The starting design was a nanobody directed at a putative transcriptional regulator from Micromonosporaceae, with both chains numbered sequentially here, not by an antibody scheme. All structures and binding outcomes were computational estimates, and none was measured.

Target sequence: MYVSARTDYAVRAMLAITADHPHLVKAAALAAAQDIPLSFLQGILLDLRRAGLLHSHRGVDGGYSLARPAEDITIGDVVRAVGGALTTVRGLPTTTTTYHGVATGLKDVWLDVEQAIENVVDHRTLAEITVSQIPTI

Starting nanobody: QVQLQESGGGLVQPGGSLRLSCAASGFFSDIRKNRWYRQAPGEEREFVAFILASDGYTNYADSVKGRFTISRDNGKNTLYLQMNSLKPEDTAVYFCVAVTRSNEQSWGQGTQVTVSS

A model of the two together, with the target as the first chain:
Amino acid sequence: MYVSARTDYAVRAMLAITADHPHLVKAAALAAAQDIPLSFLQGILLDLRRAGLLHSHRGVDGGYSLARPAEDITIGDVVRAVGGALTTVRGLPTTTTTYHGVATGLKDVWLDVEQAIENVVDHRTLAEITVSQIPTI
Amino acid sequence: QVQLQESGGGLVQPGGSLRLSCAASGFFSDIRKNRWYRQAPGEEREFVAFILASDGYTNYADSVKGRFTISRDNGKNTLYLQMNSLKPEDTAVYFCVAVTRSNEQSWGQGTQVTVSS
């Protein structure tokens, strides 16, 4: 699995928004806090909203909030929202690859790698990751 | 597209049990995650539970932990929600949701659960 800058930024954005819940988070503040170029972050936030992970709120007091509870959002959900498949082979989803001759068993190797990644990223919710970062009073 | 149909809702007394079913049709092997949500009158939809198709890993909302069990029968492409120790606060329309490997979501039409004496 290659974690692109876009994927890394998307996960960090979701964690920051989770940590500030229920307060709205402005894109500019998030970009400054996470050292992410604002125009690049705005594209990421759009993808996250279209995937149903964020609500956007317009106006001076606007910003972003979670569209689903942090307990329902895994790292894998965020990665898929901005990157599509968790693993790719020659730019295609692993499930769509085909092999011939002596290589026919190779698809199962790549599927096993994808399963191992799912067992990590789909078992980790945003709520679990941010619990120790949320101040207690 | 995946089509979902819930069943098993109804009227039950406090402390009772119900088992909801959600039959999936269409591209069954493409489902990676199943969820239950619920919506009480005048309220927003509330997360109940999810289950992963890959390994059966589950997660629950705190309000239902220990009382509700999500499960999946891969042979029948059917999702279940076993609801025990039901409370009046559990009264809602219950929706099943399927999430595909391409990250598309499909929602069922919902089934009414009413917990009252």

The nanobody sat across a largely acidic patch of loop and helix. In CDR1, K33 and R35 formed salt bridges with target D72, while R32 and K33 paired with target D77. Framework Y37 and F47 rested on the target loop bearing P69, E71 and D72. In CDR2, F50 covered target D72, T74 and T125, with L52, D55 and Y57 along target D122 and H123. From CDR3, Q105 hydrogen-bonded to target R68.

## Round 1

The change was K33R, F50W and V99T, and the predicted hold on the target became much tighter. R33 kept the lysine's salt bridges to target D72 and D77, and T99 in CDR3, like the valine, made no lasting contact. W50 covered the same surface as phenylalanine but added a hydrogen bond, which an indole NH can donate, to the backbone of target E71. That was a plausible source of the gain, though the substitutions were not separated. All three were carried forward in the incumbent, the best design so far.

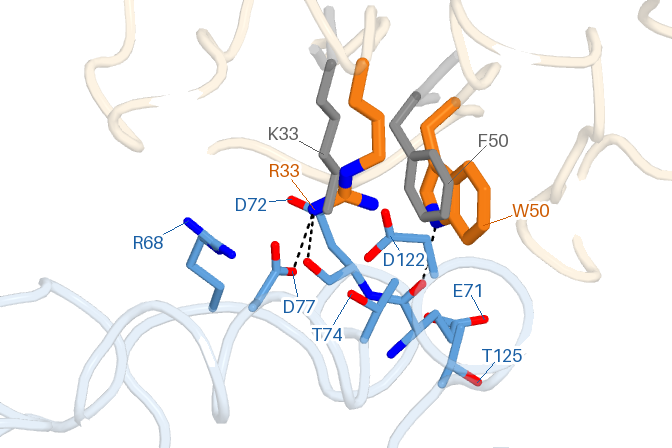
F50W and K33R near target E71, D72, T74 and D77, with old side chains gray, new ones orange and target residues blue. Each close-up shows one of several predicted models, with close polar atoms joined by dashes; some don't hold up in repeat predictions, and the text doesn't count them.

## Round 2

What R35F did was sharply reduce predicted binding. Phenylalanine lay against target D72 but could not replace the arginine's salt bridge, and binder Y37 lost its packing there too. Covering a carboxylate without offering a polar partner probably outweighed any relief from removing a positive charge near target R68.

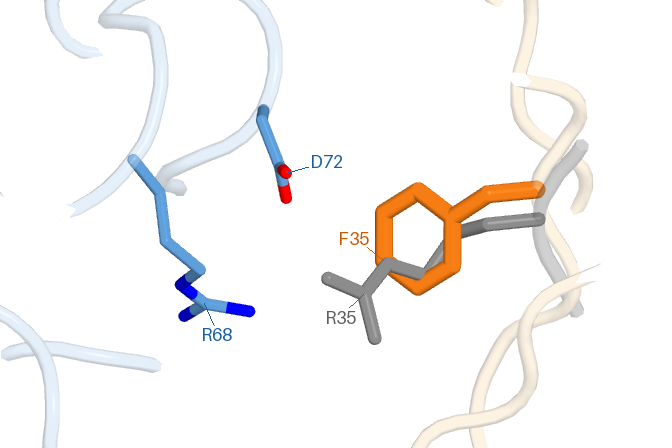
R35F beside target R68 and D72.

## Round 3

For R32Y, predicted binding held about level. Arginine had bridged to target D77 while lying against the like-charged target R80. Tyrosine hydrogen-bonded to D77 and leaned on target D122, while binder R101 moved against R80. The trade appeared even, and the incumbent kept R32.

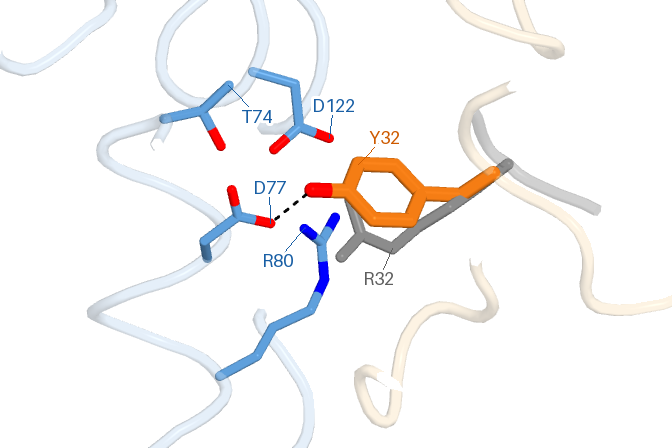
R32Y among target D77, R80 and D122.

## Round 4

With Y57R, the complex was predicted to form far less readily. Arginine still lay against target H123 and even added a hydrogen bond, and binder L52 also reached H123. However, W50 lost contact with target T74, suggesting that the tyrosine ring had helped seat the rest of CDR2.

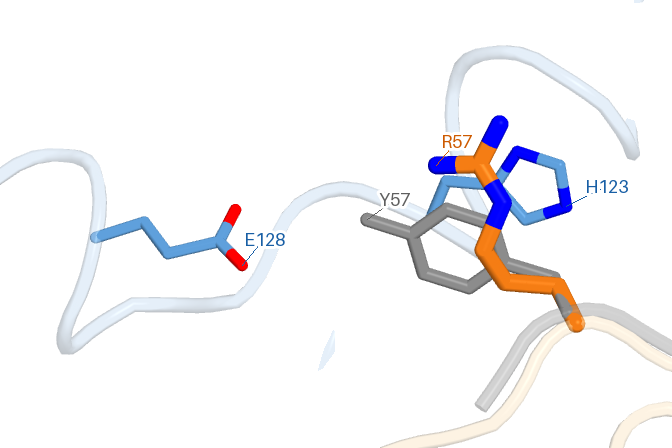
Y57R near target H123 and E128.

## Round 5

Placed in the incumbent, W50F, A53S and T99V seemed strongly unfavorable to predicted binding. Binder positions 53 and 99 had no persistent target contact before or after. F50 lost the bond to the target E71 backbone and the contact with T74, although binder Y57 gained a bond to the target H123 backbone. This pointed toward the tryptophan without excluding indirect effects from the other two substitutions.

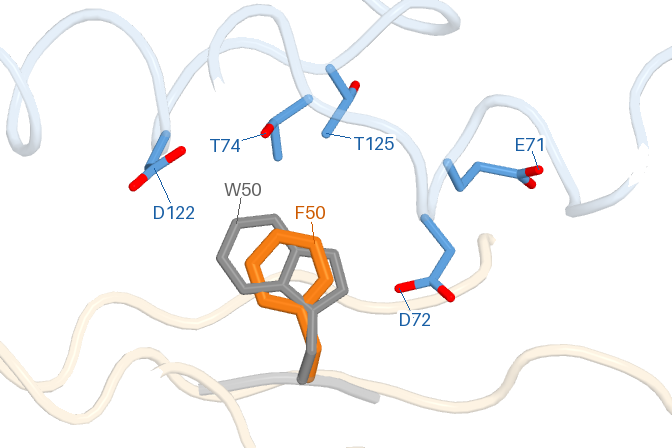
W50F near target E71, D72, T74 and T125.

## Round 6

The call for W50H was that predicted binding was far down. Histidine only grazed target T74 and D122, giving up the bond to E71 and the packing on D72 and T125. Although it can donate a hydrogen bond, its small ring apparently could not span this surface.

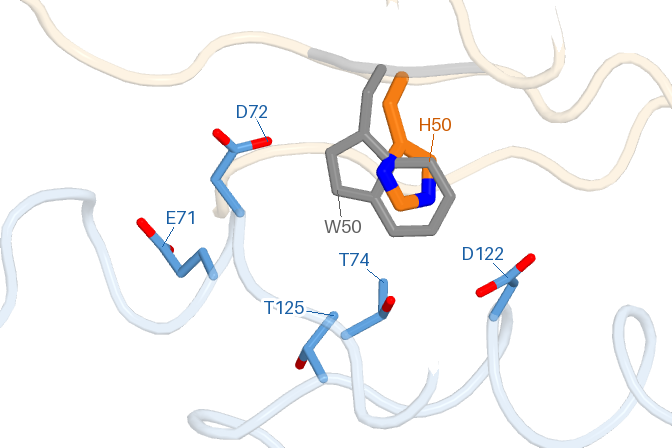
W50H with target E71, D72, T74, D122 and T125.

## Round 7

The change was Y57T, and the modelled hold became looser. Threonine kept contact with target H123 and added a hydrogen bond, while binder R32 gained a salt bridge to target D122 and L52 touched H123. As with arginine at 57, though, W50 came away from target T74. The new polar contacts did not seem to make up for the ring.

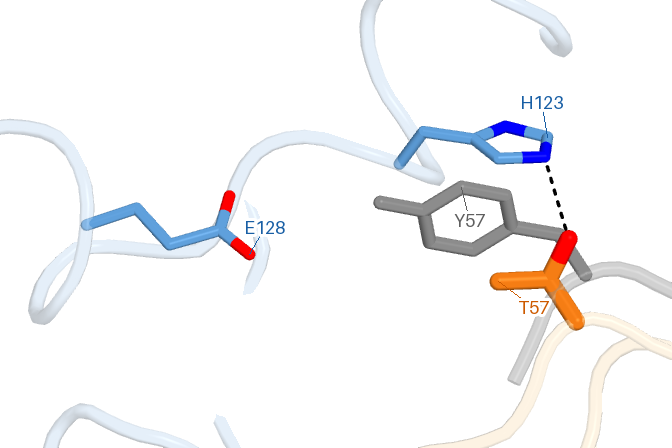
Y57T near target H123 and E128.

## Round 8

What W50F, L52F and Y57R did together was greatly weaken predicted binding. No reliable bound arrangement emerged, so new contacts could not be read. The incumbent's contacts from target E71 through to D122 and H123 were all at stake, and Y57R had already been costly alone, so L52F could not be judged.

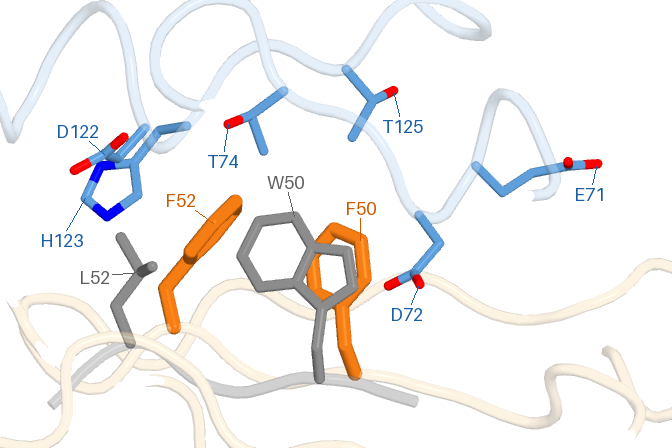
W50F and L52F with target E71, D72, D122 and H123.

## Round 9

For R32L, Y57Q and N103L, predicted binding worsened. L32 stayed against target R80 but lost the salt bridge to D77. Q57 still touched target H123, yet W50 again left target T74. In CDR3, N103 had rested on target R80, whereas L103 spread across D77, R80 and A81. Any benefit from that broader contact may have been masked by the other substitutions.

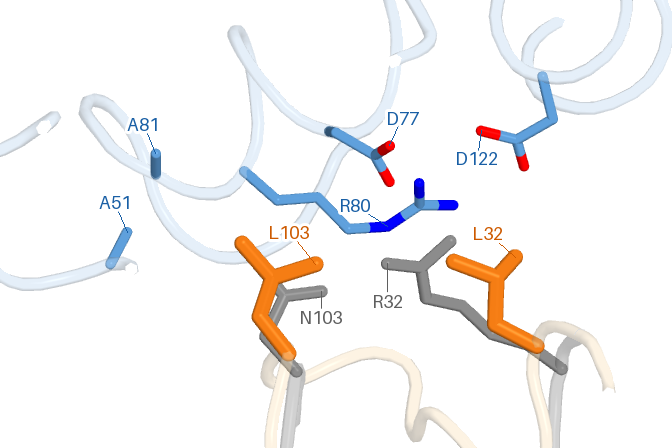
N103L and R32L near target D77, R80 and A81.

## Round 10

With D55T, the complex was expected to form much less readily. Threonine kept a hydrogen bond to target H123 and added packing there, as did binder L52, so the contacts did not explain the drop. Aspartate's charge or its influence on loop shape may have mattered.

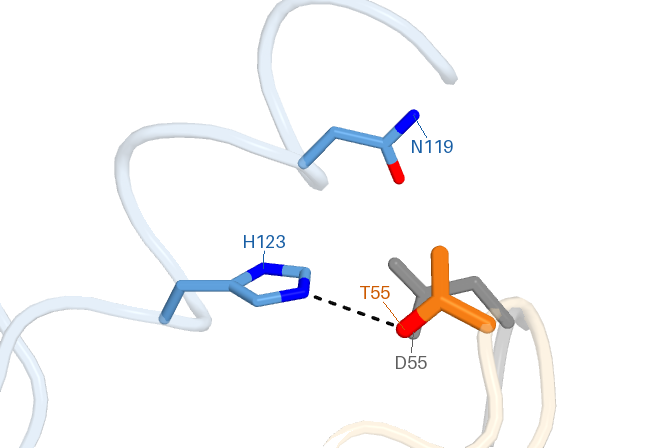
D55T beside target N119 and H123.

## Round 11

In the incumbent, W50Q appeared highly unfavorable to computed binding. The variant could not be placed on the target with confidence. Glutamine offers an NH donor but no broad ring to lay over target D72, T74 and T125, so, like histidine, it suggested that a donor alone was insufficient.

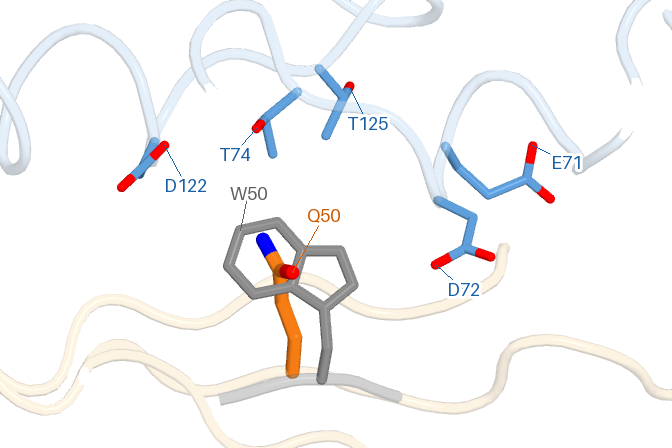
W50Q with target E71, D72, T74 and T125.

## Round 12

The call for L52Y, S54G and Y57W was a steep fall in predicted binding. Previously, L52 had rested on target D122 and Y57 on H123, while S54 had brushed target Q115, E118 and N119. The variant's placement was too uncertain to interpret. Two larger rings may have crowded this helix, or glycine may have loosened CDR2.

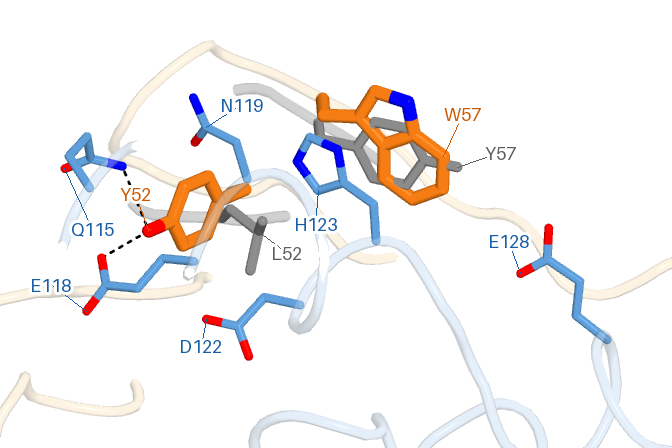
L52Y and Y57W near target N119, D122 and H123.

## Round 13

The change was R33K, W50F and L52N, and the predicted hold loosened. K33 reproduced the arginine's contacts. F50 kept its packing but lost the bond to the target E71 backbone. N52 swapped packing on target D122 for a bond to its backbone, and binder Y57 gained one to the backbone of target H123, while binder R101 lost a salt bridge to target E118. The result again fitted a preference for W50 without isolating it.

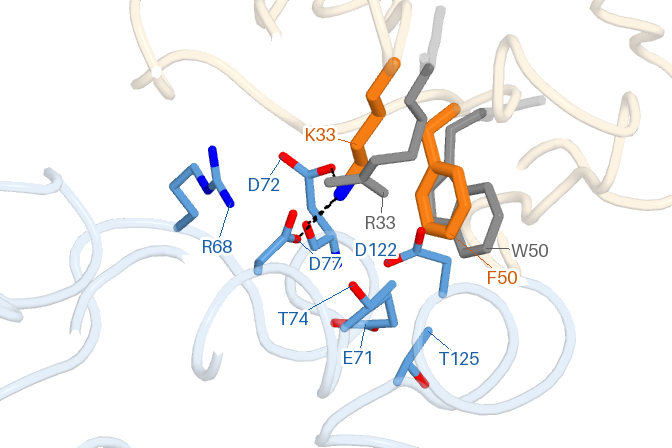
R33K and W50F near target E71, D72, T74 and D77.

## Round 14

What R33H, R35N and D55H did was cut predicted binding severely. No dependable model of the complex resulted. The substitutions removed both arginines that paired with target D72, one of which also served D77, along with the aspartate bonded to target H123. Losing so many charged partners at once was a likely cause.

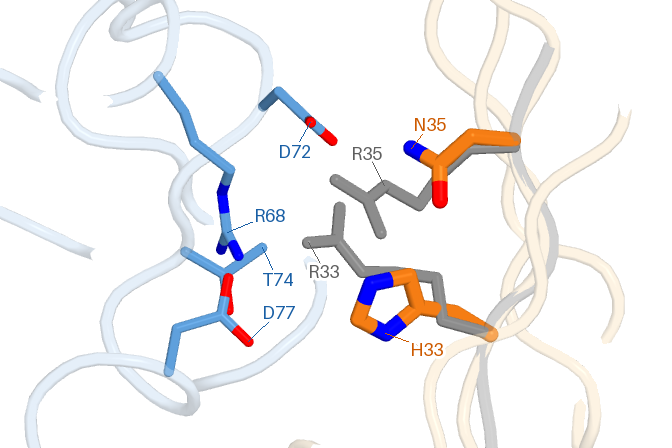
R33H and R35N, laid onto the incumbent's pose, near target R68, D72 and D77.

## Round 15

For R35H, predicted binding improved. Histidine replaced the salt bridge to target D72 with a hydrogen bond, and neither it nor binder R33 now placed a like charge near target R68. Binder Q105 settled against R68, and N103 bonded to the backbone of target D77. Histidine probably eased repulsion while still giving D72 the polar partner that phenylalanine could not. H35 joined the incumbent.

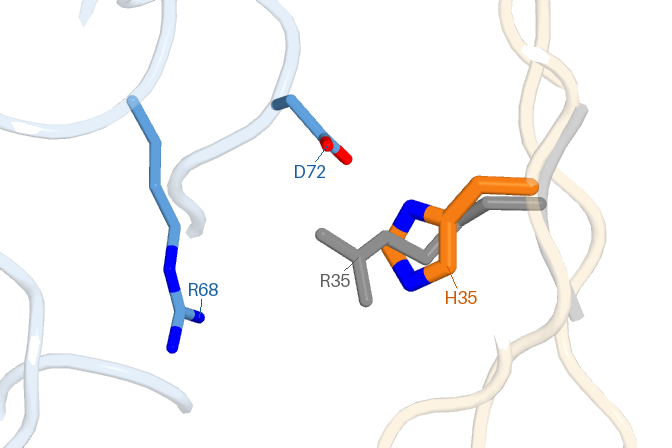
R35H beside target R68 and D72.

## Round 16

With L52I, S54K and N103L, the complex was predicted to form more readily. I52 lay on target D122 as leucine had. Where serine had only skimmed target Q115, K54 hydrogen-bonded to it and formed a salt bridge with E118. L103 gave up the bond to the target D77 backbone, kept its own backbone bond to R68, and nestled against target L53, D77 and A81. Binder R32 also gained a salt bridge to target D122. Charge pairing and nonpolar packing could both have helped, and all three substitutions were kept.

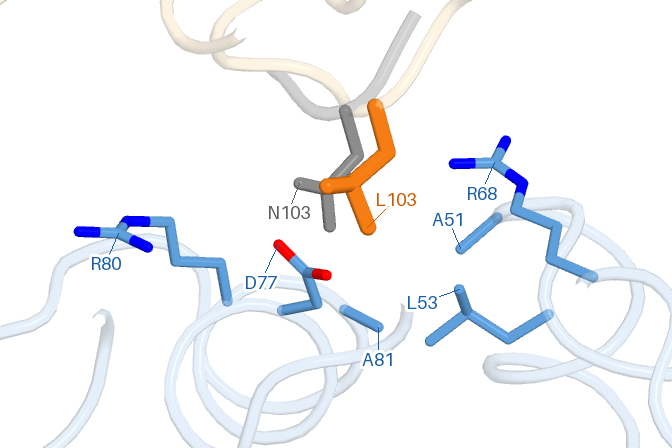
N103L among target L53, R68, D77 and A81.

## Round 17

Added to the new incumbent, R33L, W50F and Y57R seemed very unfavorable to modelled binding. No trustworthy pose was found. Leucine could not form R33's salt bridges to target D72 and D77, phenylalanine could not bond to the E71 backbone, and the tyrosine on target H123 was gone. Their separate costs remained unknown.

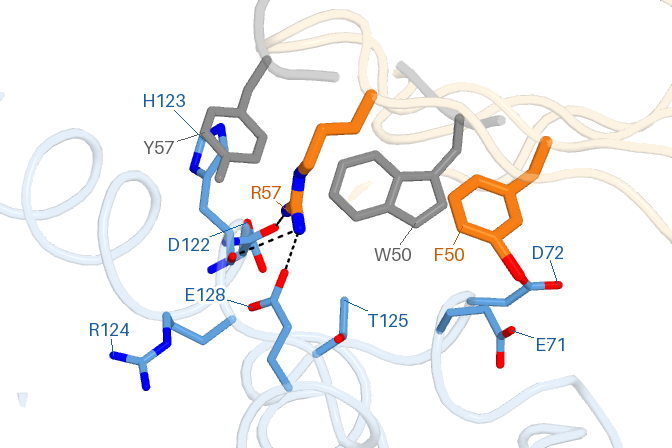
W50F and Y57R with target E71, D72, H123 and T125.

## What the target favored

The best design came from round 16 and carried K33R, R35H, F50W, L52I, S54K, V99T and N103L. Its interface was modelled confidently, and it was predicted to bind far better than the start.

Final nanobody: QVQLQESGGGLVQPGGSLRLSCAASGFFSDIRRNHWYRQAPGEEREFVAWIIAKDGYTNYADSVKGRFTISRDNGKNTLYLQMNSLKPEDTAVYFCVATTRSLEQSWGQGTQVTVSS

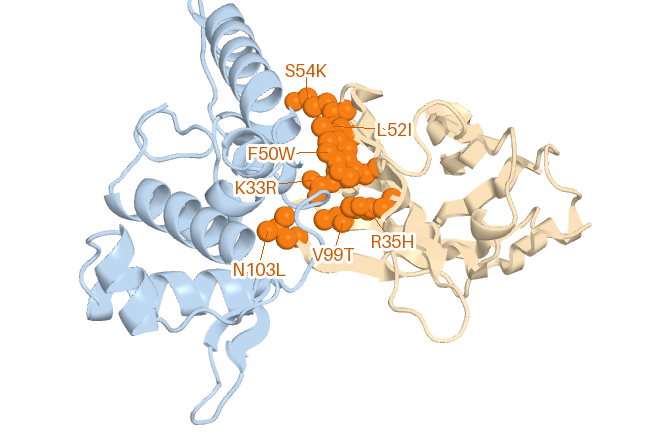
The final complex, with the target pale blue, the nanobody pale orange and side chains that differ from the start as orange spheres.

The predictions favored surrounding target D72 with polar partners: a positive side chain at binder position 33 that also reached D77, histidine at 35, and framework Y37, with F47 alongside. They favored tryptophan at 50, both covering the surface and bonding to the target E71 backbone, and tyrosine at 57 and aspartate at 55 against target H123. Less certainly, since they arrived together, they supported an aliphatic residue at 52, lysine at 54 facing target E118, and leucine at 103 against target L53 and A81. Position 32 tolerated either arginine or tyrosine.

The predictions argued against shrinking W50, replacing D55 or the ring of Y57, putting a purely nonpolar side chain at 35, and crowding positive charge near target R68. Extra hydrogen bonds to target H123 did not compensate when the neighboring packing was lost.